Designing an antibody against a YugN-like protein

The target is a YugN-like family protein from Bacillaceae, possibly a single domain of it.

Target sequence: MKFKENKLEGVIIEFQVLEEIMNESGFDYQFDYERVTFDYKMIDEVKNDTYYFRIPAHVEQGEIPKAGSTVRMMVPYVGKHYYPHGIEYDEEFPTRVLDKCAQKLNLVQGKIEAEKQD

The binder is an antibody Fv.

Starting heavy and light chains: VH: QVQLVQSGAEVKKPGSSVKVSCKASGGIISNLAISWVRQAPGQGLEWMGWIIPFYDTTNYAQKFQGRVIITADESSNTAYMELNSLKSEDTAVYYCAKNGRGWRGSGSGRSPTRMYIWGQGTMVTVSS VL: DIVLTQTPLSLPVSLGDQASISCRSSQSLLGSNGYSRLHWYLQKPGQSPKLLIYKVSFQFSGVPDRFSGSGSGTDFTLKISRVEAEDLGVYFCSQDTLNGPTTFGAGTKLELK

The site includes the strand V11 to E14, helical residues between Q16 and E24 and between L107 and E115, the loop at A67 and G68, and the tail K116 to D118. Antibody residues carry H: or L: for heavy or light chain, numbered sequentially along each; target residues have no prefix. All structures and outcomes here come from computation, not from laboratory measurement.

1. What happens with H:W103->P + L:Y35->I? Prediction: the modelled interface deteriorates sharply, leaving no reliable pose. In CDR-H3, H:W103 lies against V11, I13, V17, I112, E115 and K116, and shares backbone hydrogen bonds with E115 and Q117. Proline lacks both its bulk and its backbone NH. L:Y35, in CDR-L1, rests on E113 and A114, so either replacement could be responsible.

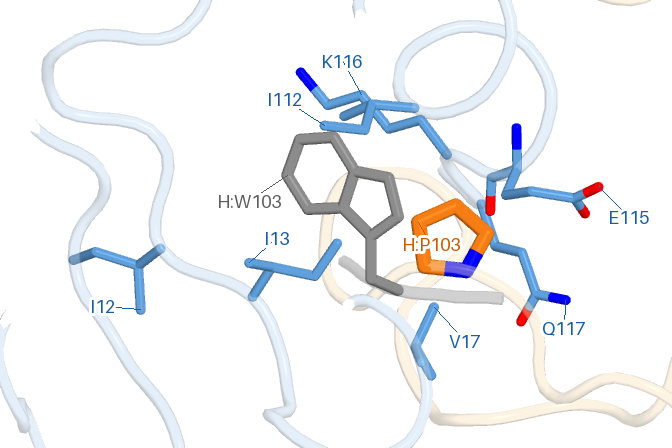
H:W103->P near I13, I112 and E115, with the old side chain gray, the new one orange and target residues blue. Each close-up shows one of several predicted models, with close polar atoms joined by dashes; the discussion ignores those that don't recur across predictions.

2. How does L:N33->V + L:Y35->F fare in CDR-L1? Prediction: it badly underperforms the starting design in silico, with no dependable placement. L:N33 hydrogen-bonds to the backbone of E113 and K116, which valine's side chain cannot do. Phenylalanine keeps the ring but drops the hydroxyl. Lost polar groups are a plausible cause, though their effects are not separated.

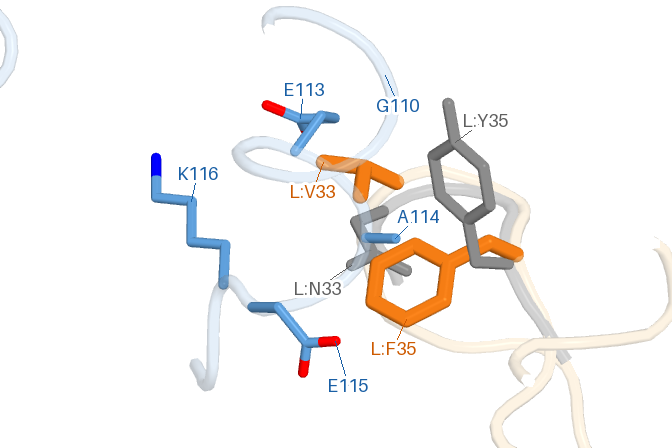
L:N33->V + L:Y35->F beside E113, A114 and K116.

3. What about H:W103->Y + H:S111->R, both in CDR-H3? Prediction: the modelled interface improves, and this becomes the running best. Tyrosine preserves tryptophan's packing, except against V17, and its hydrogen bonds to the I112, E115 and Q117 backbone. H:R111 holds Q117 through its backbone, as serine did. Elsewhere, H:N31 gains contact with A67 and L:Y54 loses its bond to K111. Neither replacement can be credited alone.

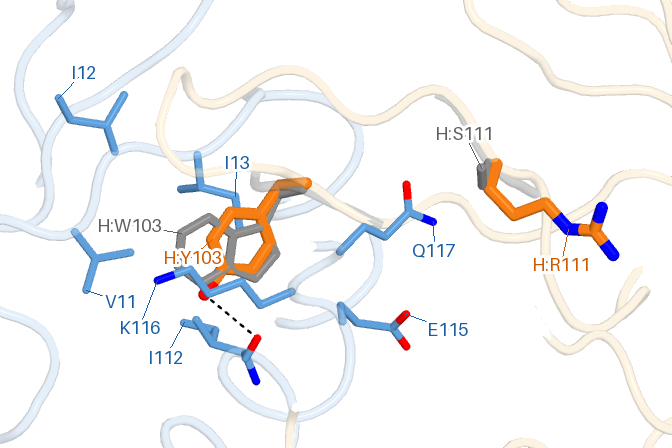
H:W103->Y + H:S111->R with V11, I13, I112 and Q117.

4. What follows from H:G100->P + H:G102->S in the same loop? Prediction: the variant falls far below the running best in silico and cannot be placed with confidence. H:G100 only grazes E20, while H:G102 brushes V17, E115 and Q117. Glycine permits tight spacing and unusual backbone angles, which these replacements may disturb.

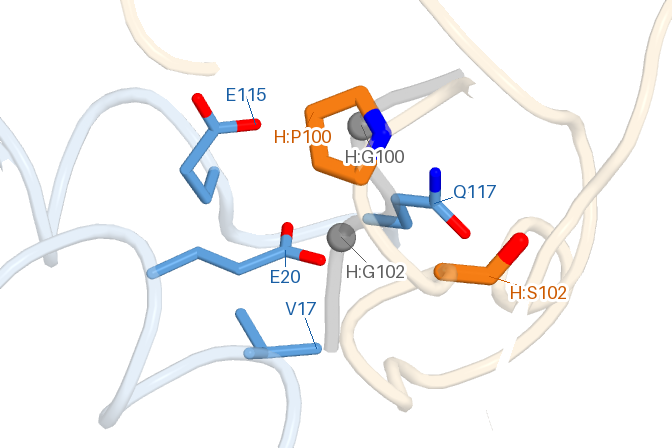
H:G100->P + H:G102->S near V17, E20, E115 and Q117.

5. And H:G102->L by itself? Prediction: the modelled interface deteriorates severely, without a credible pose. This isolates H:G102. Together with the serine variant, it suggests that the loop has little room for a side chain beside V17 and E115, or needs glycine's flexibility.

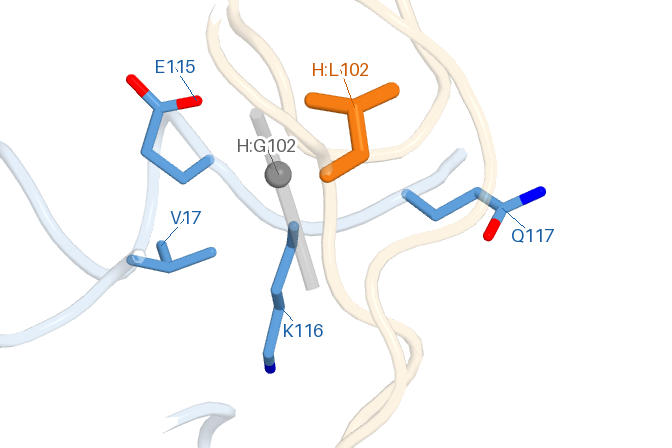
H:G102->L beside V17, E115 and Q117.

6. Where does H:K98->E + L:Y35->G lead? Prediction: it underperforms heavily in silico, and no trustworthy complex emerges. H:K98, at the base of CDR-H3, forms a salt bridge with E20, so glutamate would set like charges together. Glycine removes the ring covering E113 and A114. Either could be costly.

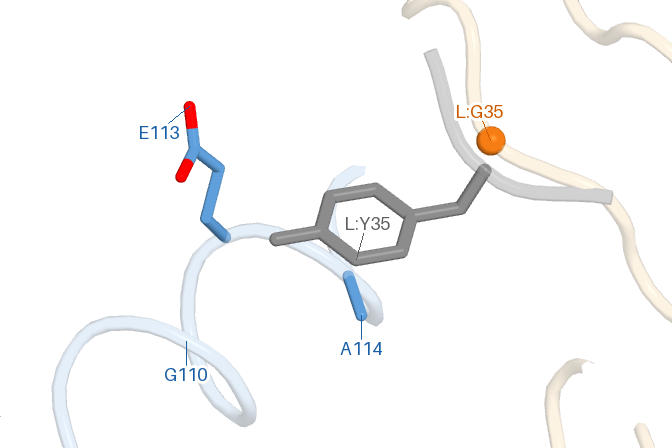
L:Y35->G next to G110, E113 and A114.

7. What does H:Y103->P + L:Y35->I do to the running best? Prediction: the modelled interface again deteriorates greatly, and its pose is uncertain. As in step 1, two aromatic contacts are at stake, and proline cannot donate a backbone hydrogen bond toward the target's tail. Repeating the pair still does not apportion the loss.

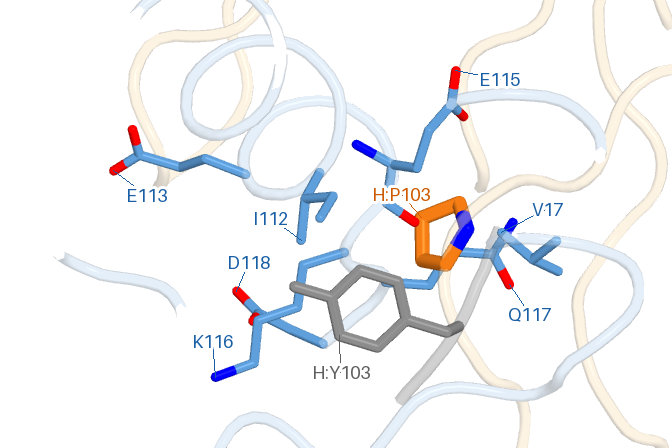
H:Y103->P near I112, E115, K116 and Q117.

8. How about H:G105->P + H:G107->N, further along CDR-H3? Prediction: this underperforms by a wide margin in silico, yielding no convincing pose. H:G105 skims I12, and H:G107 pairs backbone to backbone with E14. Restricting these glycines may keep the loop from lying along that strand.

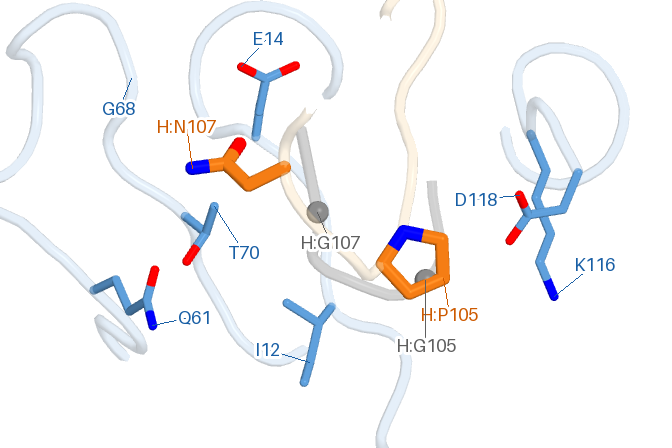
H:G105->P + H:G107->N near I12, E14 and T70.

9. What comes of L:Y54->W + L:F60->S, in the framework and CDR-L2 respectively? Prediction: the pair outperforms the running best in silico and replaces it. Tryptophan keeps tyrosine's hydrogen bond and packing with E24, while its broader ring also reaches K111 and E115. Serine gives up most of phenylalanine's contact with E24. Meanwhile H:R110 gains a salt bridge to E14, and L:Y35 a hydrogen bond to E113. The wider packing may help, but is not tested alone.

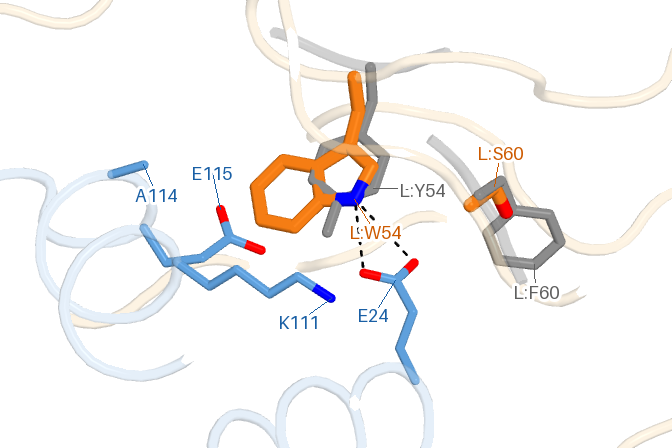
L:Y54->W + L:F60->S with E24, K111 and E115.

10. What is the effect of H:Y103->A + H:R110->M? Prediction: the modelled interface deteriorates drastically, with no secure placement. Alanine is too short to span I13, V17 and I112 as tyrosine does here, and neutral methionine cannot keep the salt bridge to E14. Both losses could contribute.

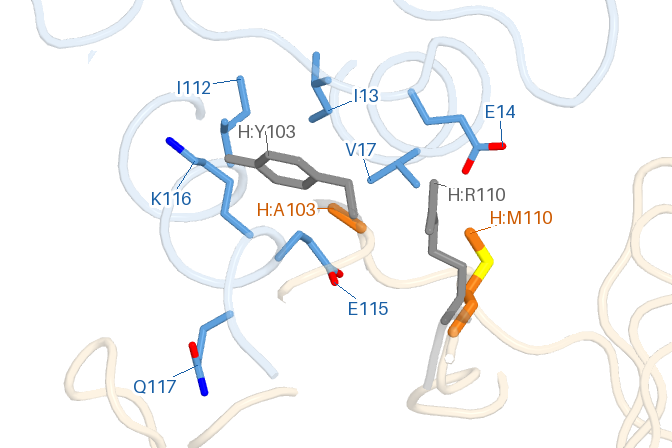
H:Y103->A + H:R110->M near I13, E14 and I112.

11. How does the model respond to H:S30->L + H:Y103->D? Prediction: the variant strongly underperforms, and its position on the target is unresolved. H:S30, in CDR-H1, has only a glancing contact with A67. Aspartate would put a negative charge among hydrophobic side chains and close to E115, making it the likelier, though unproven, cause.

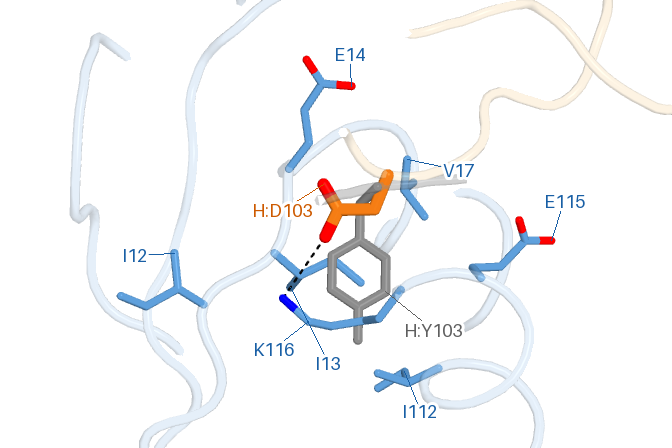
H:Y103->D beside I13, V17, I112 and E115.

12. What about H:R114->K + L:S61->E? Prediction: the modelled interface is essentially unchanged, so the running best stays. In CDR-H3, lysine keeps arginine's salt bridge with E115, suggesting that either positive side chain serves. In CDR-L2, serine grazes E24, and glutamate remains just as peripheral beside N23 and E24.

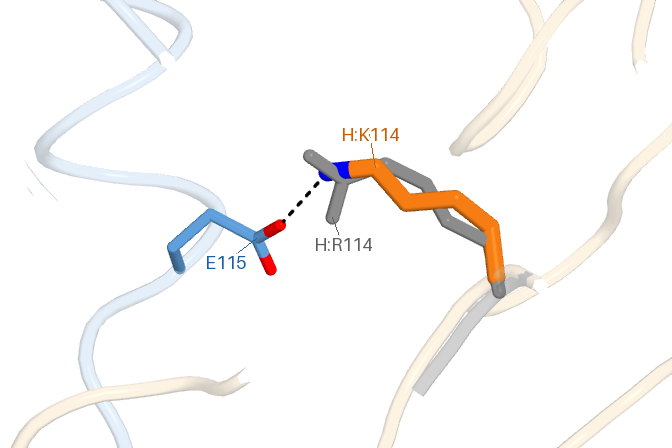
H:R114->K beside E115.

13. What happens with H:N31->S + H:G100->A? Prediction: the modelled interface improves, and both replacements are carried forward. In CDR-H1, serine touches Q16 and A67 more lightly than asparagine did. Alanine stays near E20 and just reaches E115, so H:G100 can accept a methyl group. H:Y103 loses contact with V17, and H:R110 its bridge to E14. These contacts do not explain the gain.

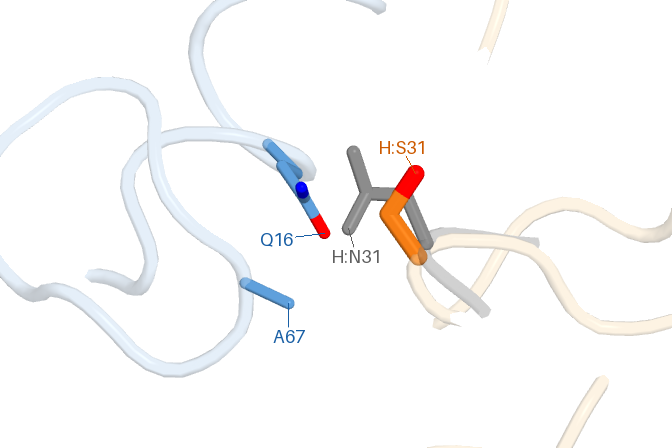
H:N31->S near Q16 and A67.

14. How does H:Y103->L do alone? Prediction: it greatly underperforms the running best in silico. Leucine still meets I13, E115 and K116 and picks up V17, but loses V11, I112 and the backbone bond to Q117. H:R104 and H:R111 also release Q117, and L:N33 releases E113. Restoring the H:R110 bridge to E14 and adding L:S61 contact with E24 do not compensate. Hydrophobicity alone seems insufficient: the position appears to need a long aromatic side chain that can donate a hydrogen bond.

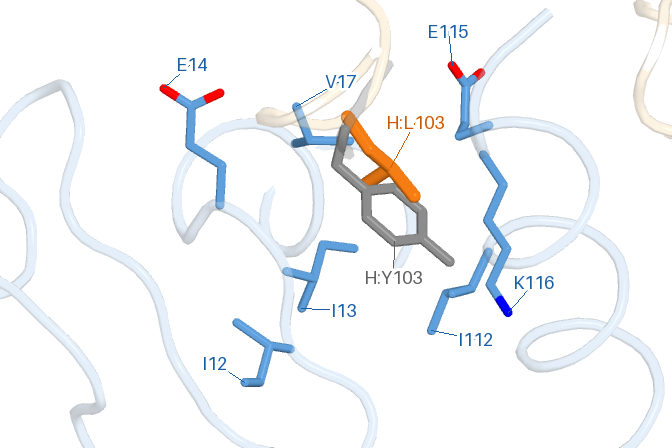
H:Y103->L with I13, V17, I112 and E115.

15. What does L:K55->M do in CDR-L2? Prediction: it outperforms in silico and becomes the running best. Methionine keeps the packing on A114 but gives up lysine's hydrogen bond to that residue's backbone and its salt bridge to E115. Elsewhere, H:G107 regains its backbone bond to E14, L:Y35 reaches G110, and L:L98 meets Q117. Perhaps a neutral chain suits the alanine surface better, since H:R114 already supplies E115 with a countercharge.

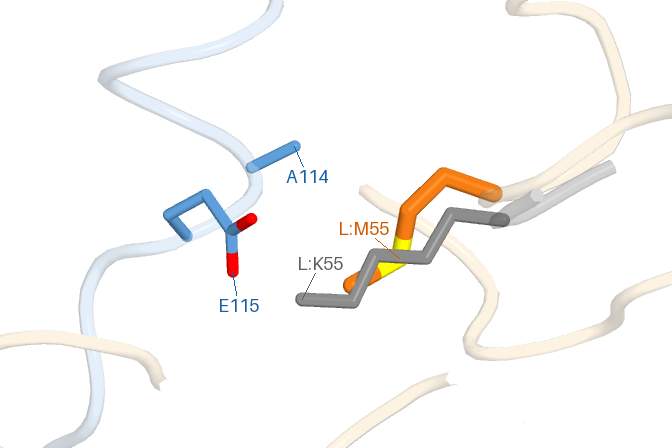
L:K55->M beside A114 and E115.

The best design overall combines steps 3, 9, 13 and 15. It far outperforms the start in silico, and its predicted interface is confident.

Final heavy and light chains: VH: QVQLVQSGAEVKKPGSSVKVSCKASGGIISSLAISWVRQAPGQGLEWMGWIIPFYDTTNYAQKFQGRVIITADESSNTAYMELNSLKSEDTAVYYCAKNARGYRGSGSGRRPTRMYIWGQGTMVTVSS VL: DIVLTQTPLSLPVSLGDQASISCRSSQSLLGSNGYSRLHWYLQKPGQSPKLLIWMVSFQSSGVPDRFSGSGSGTDFTLKISRVEAEDLGVYFCSQDTLNGPTTFGAGTKLELK

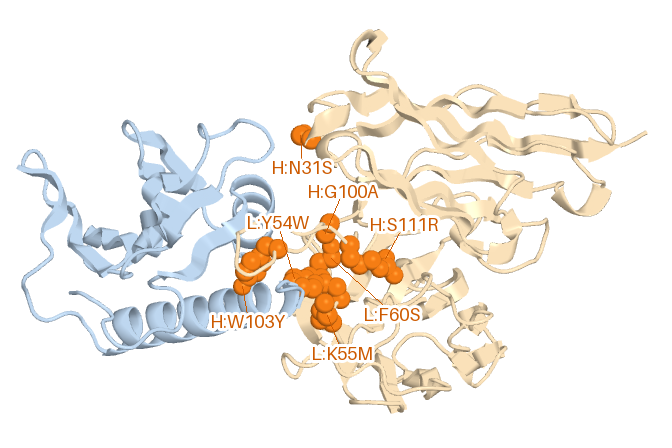
The final complex, with the target pale blue, the binder pale orange and side chains that differ from the start as orange spheres.

What does this target want from a binder? The predictions favor tyrosine or tryptophan at H:103, lying against V11, I13 and I112 and hydrogen-bonding to the I112, E115 and Q117 backbone. Around it they favor small residues: glycine at H:102, alanine at H:100, and probably glycine at H:105 and H:107. Positive side chains at H:98, H:101 and H:114 pair with E20, E14 and E115 respectively.

On the light chain, the favored design has L:N33 bonding to the target's backbone, with L:Y35, L:W54 and L:F58 spread over the helix from L107 to E115. Methionine is preferred to lysine at L:55, so not every salt bridge is worth keeping.

The predictions argue most clearly against leucine at H:102 or H:103. On evidence from paired replacements only, they also discourage small or acidic residues at H:103, prolines at the tested CDR-H3 positions, charge reversal at H:98, and replacing L:N33 or L:Y35.